The starting design is a 66-residue minibinder with three helices, two of which lie against the target, a transcriptional regulator from Mucilaginibacter with an XRE-family helix-turn-helix domain.

Target sequence: MYHLVGIALRKLRVSHNYSQQYVANYLNISRNAYIDWENTKTHVHIDQLNAICELYNIKLSKFIETYIEEKYKIGHPVKISA

Starting design: MSAESRAALNSALMYVKMIEASKNKKLKRELIRAARRFVKRYAKYLSKSDIRKVFRRLDKLAKELQ

Structure prediction before any mutation:
Amino acid sequence: MYHLVGIALRKLRVSHNYSQQYVANYLNISRNAYIDWENTKTHVHIDQLNAICELYNIKLSKFIETYIEEKYKIGHPVKISA
Amino acid sequence: MSAESRAALNSALMYVKMIEASKNKKLKRELIRAARRFVKRYAKYLSKSDIRKVFRRLDKLAKELQ
Repeated sequence: MYHLVGIALRKLRVSHNYSQQYVANYLNISRNAYIDWENTKTHVHIDQLNAICELYNIKLSKFIETYIEEKYKIGHPVKISA
Repeated sequence: MSAESRAALNSALMYVKMIEASKNKKLKRELIRAARRFVKRYAKYLSKSDIRKVFRRLDKLAKELQ
């Protein structure tokens, strides 16, 4: 789970052309603390993840359904091959 | 346990842990709805016992928000 969160955070930031410092400032945390989240070195508390989602104007439940459930946690459709 | 069943159970438990950890009542309500949606959608990958346990925990969390 933590690995997928960090990957998703980096993907969202890069796609919006934001610096790590800009996002860290929005969250009122140090740049190094934010970098640790992206690199999956520390756990991101769910209320902090919600604040990041607000920056990107997406719902937290949509973030989880899109990035956390979709690929790794629930697998893909039961049928893998034909 | 299949890989799909393990992923489904892990995701369901992850929802419960996220809801328990949040201090934001509005967010807890949003996540409870999402968790119930997830369990219903992927029920075929979950045992009846696990479904009951997860829904019982979600119902308790929802009542605590009253």

Structures and outcomes alike are computed, so every change in binding is a prediction rather than a measurement.

On the binder's first helix, Met14, Tyr15 and Met18 cover a hydrophobic patch formed by target Met1, Ile46, Ile64 and Ile68. The following loop hydrogen-bonds to target Asp47. On the second helix, Leu27 and Leu31 meet target Leu60, Glu30 bonds to target Ser61, and Arg37 pairs with target Glu65. Each variant is built on the best design so far, the incumbent, and compared with it.

## Variant 1

Leucine in place of Ser11, tyrosine in place of Leu27 and asparagine in place of Tyr45 likely disfavor complex formation. Leu11 reaches target Glu69, Tyr72 and Ile74. Tyr27 hydrogen-bonds to target Glu54 but gives up Leu60, while Asn45 only grazes the target. The binder shifts and Met14 loses target Ile68, so the new contacts may come at the expense of hydrophobic packing.

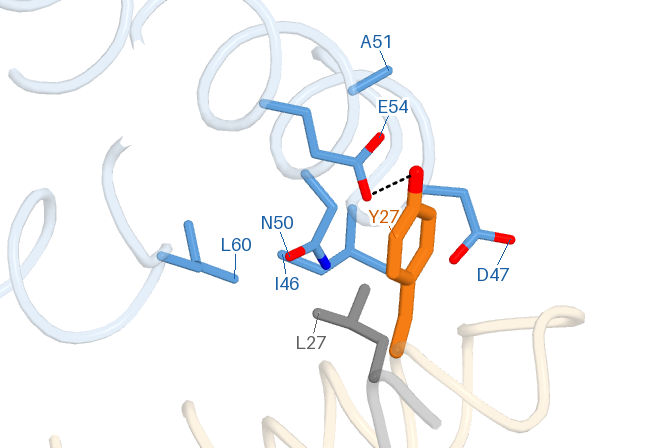
Tyrosine (orange) in place of Leu27 (gray), with target residues in blue, including Asn50, Glu54 and Leu60. Each close-up shows one of several predicted models, with close polar atoms joined by dashes; the description keeps to bonds found in a majority of the models.

## Variant 2

Carrying valine in place of Ala7, glutamate in place of Lys23 and aspartate in place of Glu30, the binder is predicted to bind less well. Val7 trades target Lys73 and Ile74 for Tyr72, and Glu23 keeps the backbone bond to target Asp47. Asp30, one carbon shorter than glutamate, seems unable to reach far enough to bond with target Ser61. The incumbent stays.

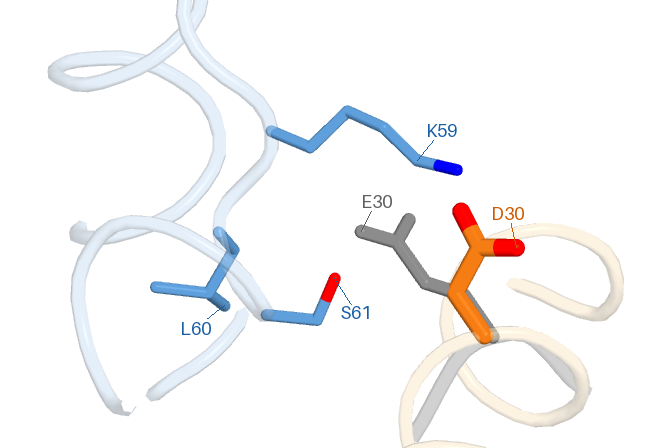
Aspartate in place of Glu30, with target Lys59, Leu60 and Ser61.

## Variant 3

With valine in place of Glu4, isoleucine in place of Met14 and arginine in place of Ser22, predicted recognition of the target is much poorer. No reliable arrangement of the complex emerges, leaving the cause uncertain. In the incumbent, Glu4 is peripheral, but Met14 lies against target Met1 and Ile68, and Ser22 bonds to target Asp47.

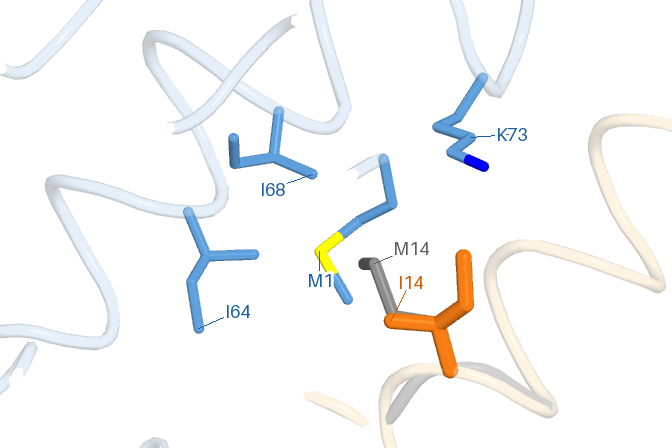
Isoleucine in place of Met14, laid onto the earlier design's pose, with target Met1, Ile64 and Ile68.

## Variant 4

Valine in place of Ala7, leucine in place of Met14 and lysine in place of Tyr42 are evaluated together, and greatly hurt predicted binding. Again the binder cannot be placed with confidence. Ala7 and Tyr42 both touch target Ile74 in the incumbent, but the shared change at position 14 raises the possibility that branched side chains fit poorly there.

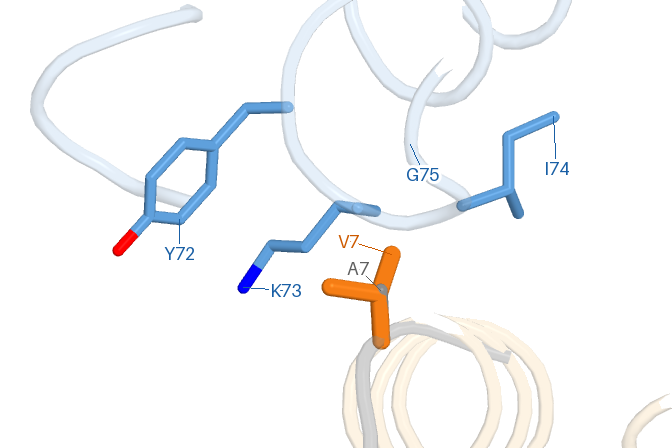
Valine in place of Ala7, laid onto the earlier design's pose, with target Tyr72, Lys73 and Ile74.

## Variant 5

Leucine in place of Ala7, tyrosine in place of Asn24 and aspartate in place of Glu30 likely work against complex formation. The binder docks differently: Leu7 meets target Asp47, the loop's Tyr24 meets target Glu69 and Lys73, and Asp30 bonds to target Tyr72. Such a rearrangement says little about any individual mutation.

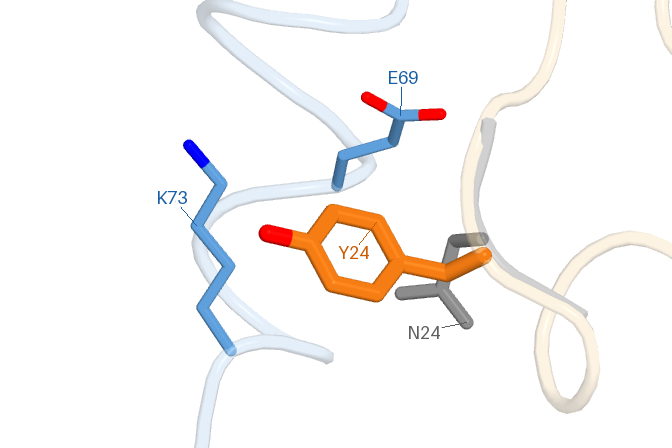
Tyrosine in place of Asn24, with the old binder laid onto the new pose, beside target Glu69 and Lys73.

## Variant 6

Carrying proline in place of Ala3, leucine in place of Ser11 and serine in place of Lys53, the binder is improved in predicted binding. Positions 3 and 53 make no lasting contact before or after. On the first helix, Leu11 rests against target Glu69 and Ile74, which serine did not engage. The added nonpolar surface plausibly helps, although the same leucine did not rescue variant 1. All three mutations enter the incumbent.

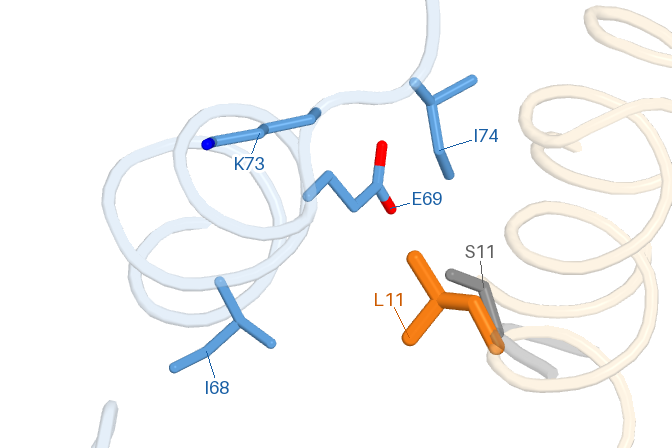
Leucine in place of Ser11, with target Ile68, Glu69 and Ile74.

## Variant 7

With arginine in place of Lys17, leucine in place of Phe38 and arginine in place of Tyr42, modelled recognition is better. Arg17 stays clear of the target. On the second helix, both replaced aromatics had touched target Ile74. Now Leu38 keeps only target Glu69, and Arg42 hydrogen-bonds to that residue's backbone, a job suited to its long reach. Binder Tyr15 also regains packing against target Glu69. This becomes the incumbent.

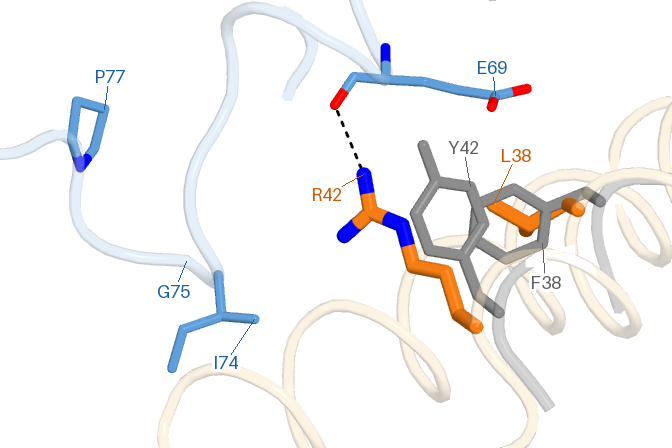
Arginine in place of Tyr42 and leucine in place of Phe38, with target Glu69 and Ile74.

## Variant 8

Histidine in place of Leu11, leucine in place of Ala21 and arginine in place of Lys23, evaluated together, hurt predicted binding. The more polar His11 meets target Glu69 and Tyr72 but loses Met1, which Leu11 touches in the incumbent. Leu21 contacts target Ala82 and forfeits the backbone bond to His45, perhaps because of its bulk. Arg23 preserves the loop's backbone bond.

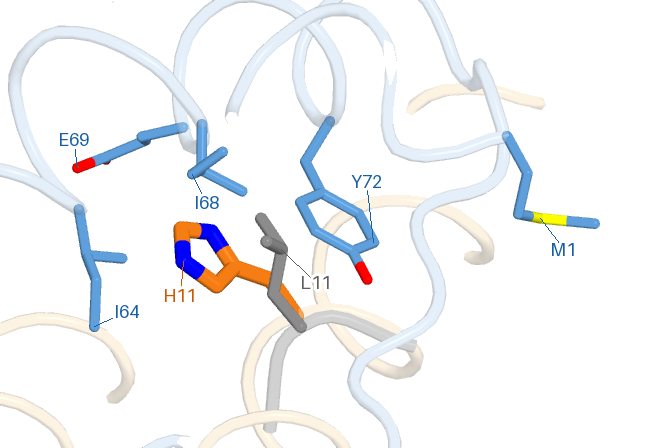
Histidine in place of Leu11, with target Met1, Glu69 and Tyr72.

## Variant 9

Serine in place of Ala21, alanine in place of Lys26 and arginine in place of Phe55 likely favor complex formation. Ser21, at the end of the first helix, keeps the backbone bond to target His45, and the other two positions remain off the interface. Binder Arg42 adds a bond to the backbone of target Tyr72, but the contacts do not explain how these mutations help. All three are carried forward.

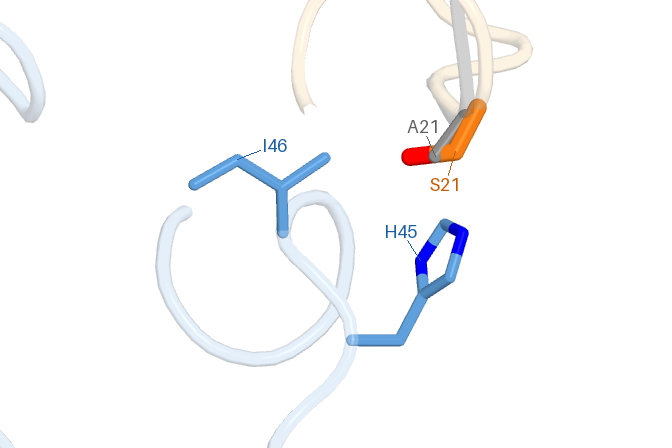
Serine in place of Ala21, with target His45 and Ile46.

## Variant 10

Carrying alanine in place of Leu11, phenylalanine in place of Met18 and arginine in place of Ser21, the binder is severely impaired in predicted binding. Phe18 retains target Ile46 and Ile64, and Arg21 adds a hydrogen bond to target Tyr2. However, Ala11 keeps only target Tyr72, apparently too short to reach Met1 and Glu69. Binder Asn10 also loses the hydrogen bond it makes to target Tyr72 in the incumbent.

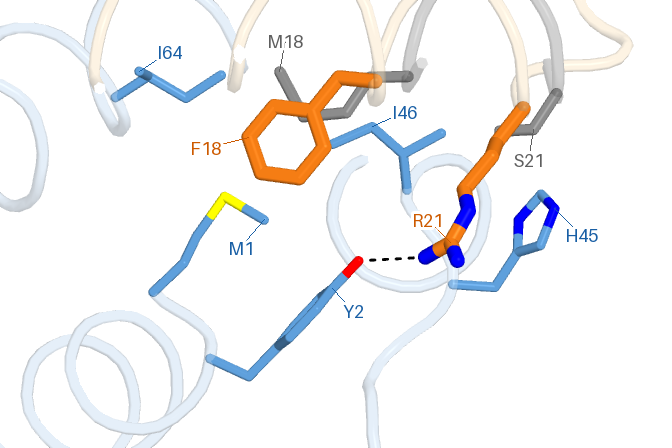
Phenylalanine in place of Met18 and arginine in place of Ser21, with target Tyr2, His45, Ile46 and Ile64.

## Variant 11

With alanine in place of Asn10, leucine in place of Lys23 and glutamine in place of Arg41, computed recognition is far poorer. Ala10 still touches target Tyr72 but has no polar side chain to bond with it. On the second helix, neutral Gln41 loses arginine's salt bridges to target Glu65 and Glu69. Leu23 keeps its backbone bond, yet the binder slides, suggesting that the lost polar links help position it.

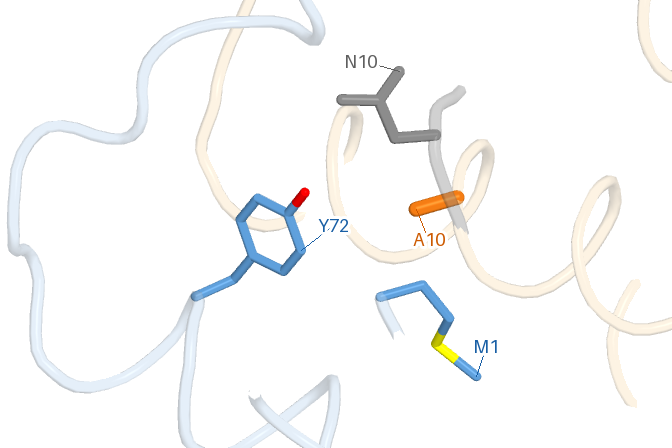
Alanine in place of Asn10, with target Met1 and Tyr72.

## Variant 12

Leucine in place of Met14, serine in place of Glu30 and isoleucine in place of Leu46 are evaluated together, and markedly hurt predicted binding. The binder moves, with Leu14 leaving target Met1 and Ile68 for Tyr72. Short Ser30 loses glutamate's bonds to target Leu60 and Ser61, so both helices appear to lose an anchor. Binder position 46 remains out of contact.

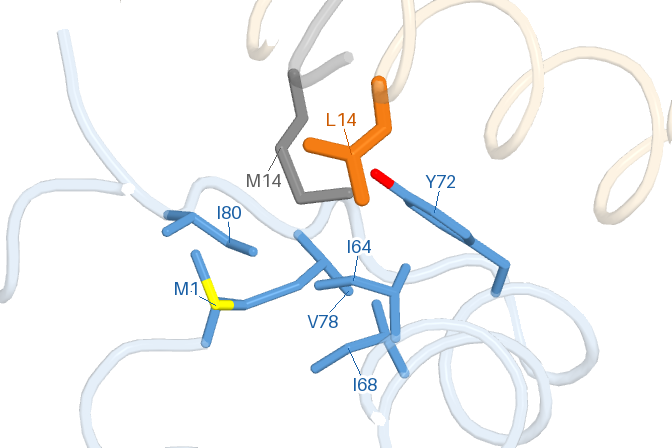
Leucine in place of Met14, with target Met1, Ile68 and Tyr72.

## Variant 13

Methionine in place of Lys23, aspartate in place of Asn24 and phenylalanine in place of Leu38 likely disfavor complex formation. Contacts at these positions hardly change, though binder Asn10 and Arg42 lose their bonds to target Tyr72. Removing a positive charge and adding a negative one near target Asp47 may be unfavorable, but the returning phenylalanine could also contribute.

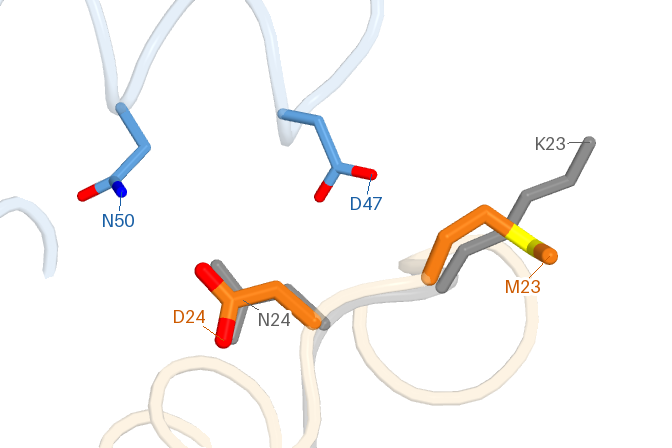
Methionine in place of Lys23 and aspartate in place of Asn24, with target Asp47 and Asn50.

## Variant 14

Carrying phenylalanine in place of Glu4, asparagine in place of Lys23 and arginine in place of Asn24, the binder is expected to bind more weakly. In the loop, Asn23 keeps its backbone bond and Arg24 gains a salt bridge to target Glu54. Phe4, however, loses target Ile74 and merely brushes Lys73. Binder Ala7, Asn10 and Leu11 also shed contacts, so a looser first helix may outweigh the new charge pair.

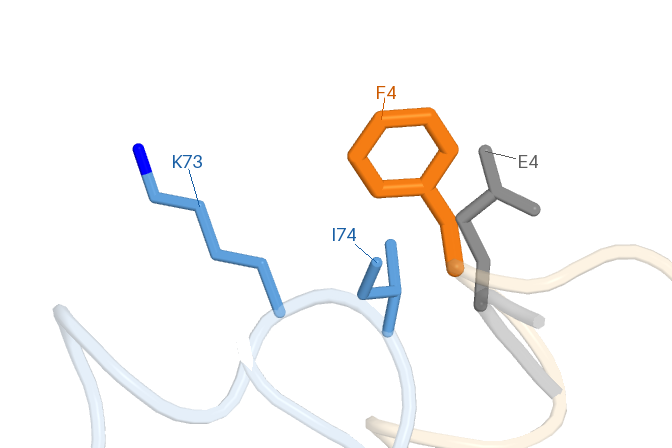
Phenylalanine in place of Glu4, with target Lys73 and Ile74.

## Variant 15

With isoleucine in place of Met14, methionine in place of Leu27 and tyrosine in place of Arg41, predicted recognition is much poorer. Met27 adds target Ile46 and Asp47 to its contacts, but the loop's backbone bond to target Asp47 disappears. Ile14 exchanges target Ile68 for Tyr72, and uncharged Tyr41 abandons the target's glutamates. Broader contact at position 27 seems insufficient to offset these losses.

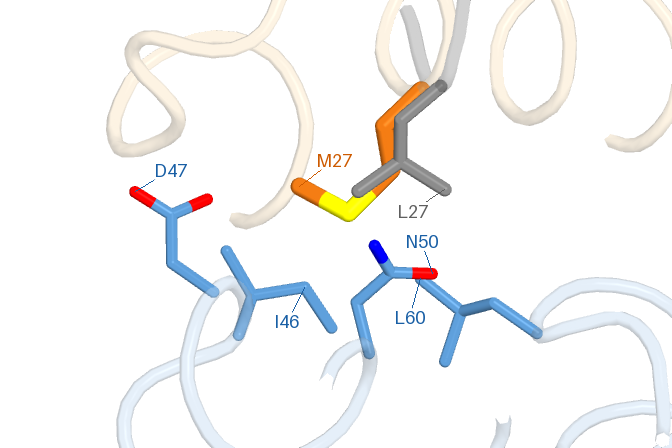
Methionine in place of Leu27, with target Ile46, Asp47, Asn50 and Leu60.

## Variant 16

Threonine in place of Leu11, serine in place of Leu31 and lysine in place of Arg41, evaluated together, badly hurt modelled binding. The smaller, polar Thr11 keeps only target Glu69, and Ser31 nearly lets go of target Leu60. Lys41 pairs with target Glu65 alone, perhaps because it lacks the broad guanidinium group with which arginine also reaches Glu69. The binder shifts, and Tyr15 loses its hold on target Glu69.

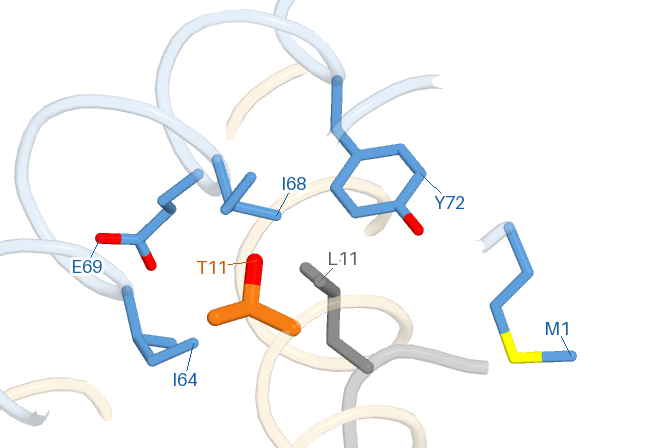
Threonine in place of Leu11, with target Met1, Glu69 and Tyr72.

## Variant 17

Lysine in place of Ala7, arginine in place of Tyr15 and proline in place of Glu30 likely disfavor complex formation strongly. There is no dependable model of the complex to inspect. Plausibly, lysine crowds the space by target Tyr72 and Ile74, arginine cannot replace the ring against target Ile64, and proline both strains the second helix and removes the bonds to target Ser61.

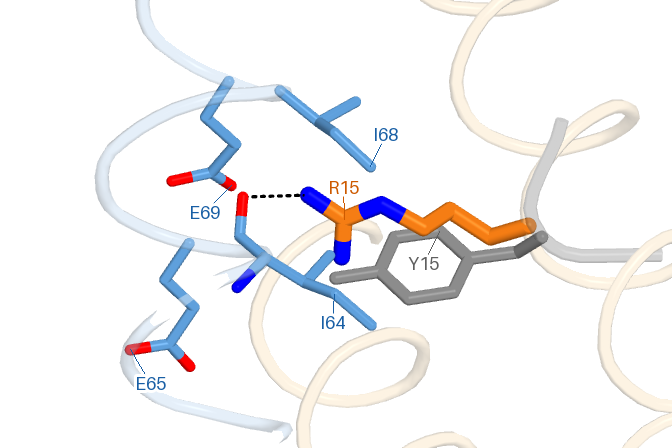
Arginine in place of Tyr15, laid onto the earlier design's pose, with target Ile64, Glu65 and Glu69.

## Variant 18

Carrying glycine in place of Glu4, threonine in place of Met14 and valine in place of Met18, the binder is impaired in predicted binding. Gly4 releases target Ile74, Thr14 keeps target Ile68 but loses Met1, and Val18 keeps target Ile46 but loses Ile64. The binder settles into a shifted position, and the shorter side chains probably leave the hydrophobic patch underfilled.

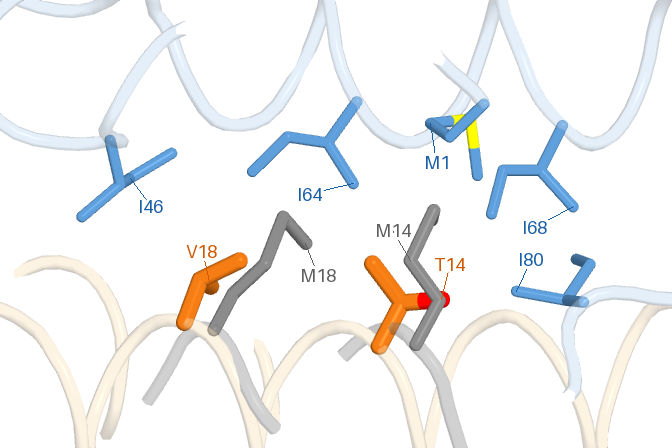
Threonine in place of Met14 and valine in place of Met18, with target Met1, Ile46, Ile64 and Ile68.

## Variant 19

With asparagine in place of Leu11, alanine in place of Tyr15 and glutamate in place of Lys23, predicted recognition is far poorer. No trustworthy placement is found. The mutations strip nonpolar bulk from the first helix, remove the hydroxyl that bonds to target Glu69 and put a negative charge near target Asp47, any of which could matter.

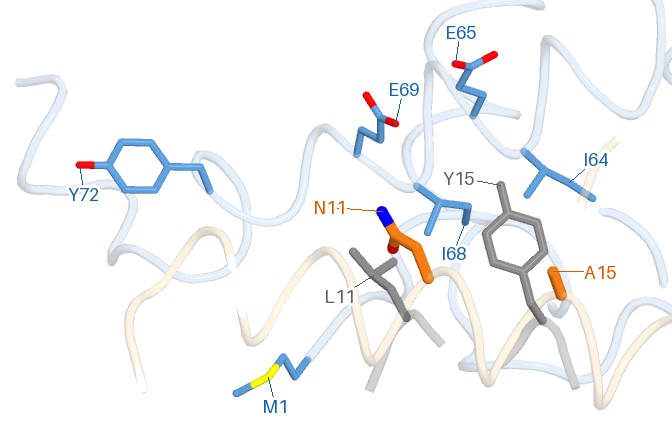
Asparagine in place of Leu11 and alanine in place of Tyr15, with target Met1, Ile64 and Glu69.

## The final design

The best design overall is variant 9, which also carries the mutations of variants 6 and 7. It is predicted to bind far better than the starting design, and its interface is modelled with confidence.

Final design: MSPESRAALNLALMYVRMIESSKNKALKRELIRAARRLVKRRAKYLSKSDIRSVRRRLDKLAKELQ

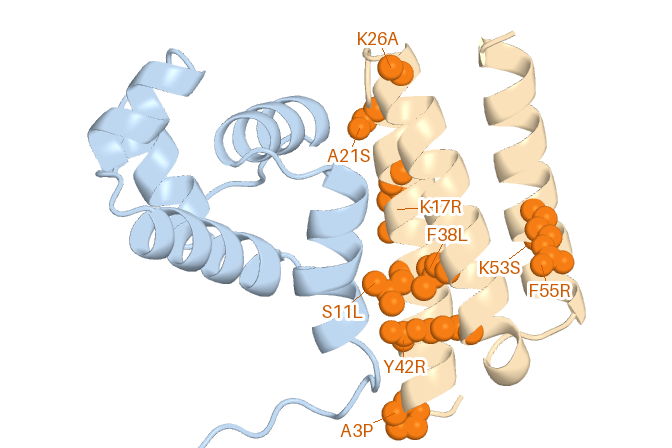
The whole final complex, with the target pale blue, the binder pale orange and side chains that differ from the start as orange spheres.

## What this target wants

Mutations always come in groups here, so preferences at single positions are inferences. On the binder's first helix, the predictions favor substantial hydrophobic side chains: Leu11 against target Met1, Glu69 and Tyr72, flexible methionines at 14 and 18 over the target's isoleucines, and Tyr15 covering target Ile64 while bonding to Glu69. Beside target Tyr72, they favor a small residue at 7 and a hydrogen-bonding one at 10.

Around the loop, they favor serines at 21 and 22 and lysine at 23, meeting target His45 and Asp47, although positions 21 and 23 bond through the backbone. On the second helix, they favor leucines at 27 and 31 against target Leu60, and glutamate at 30, long enough to reach target Ser61. Arg37 and Arg41 answer the charges of target Glu65 and Glu69, while Leu38 rests on target Glu69 and Arg42 bonds to the nearby target backbone.

The predictions argue against branching at 14, shorter side chains at 11, 15 or 30, replacing Arg41 even with lysine, and gaining an outlying contact at the cost of central packing.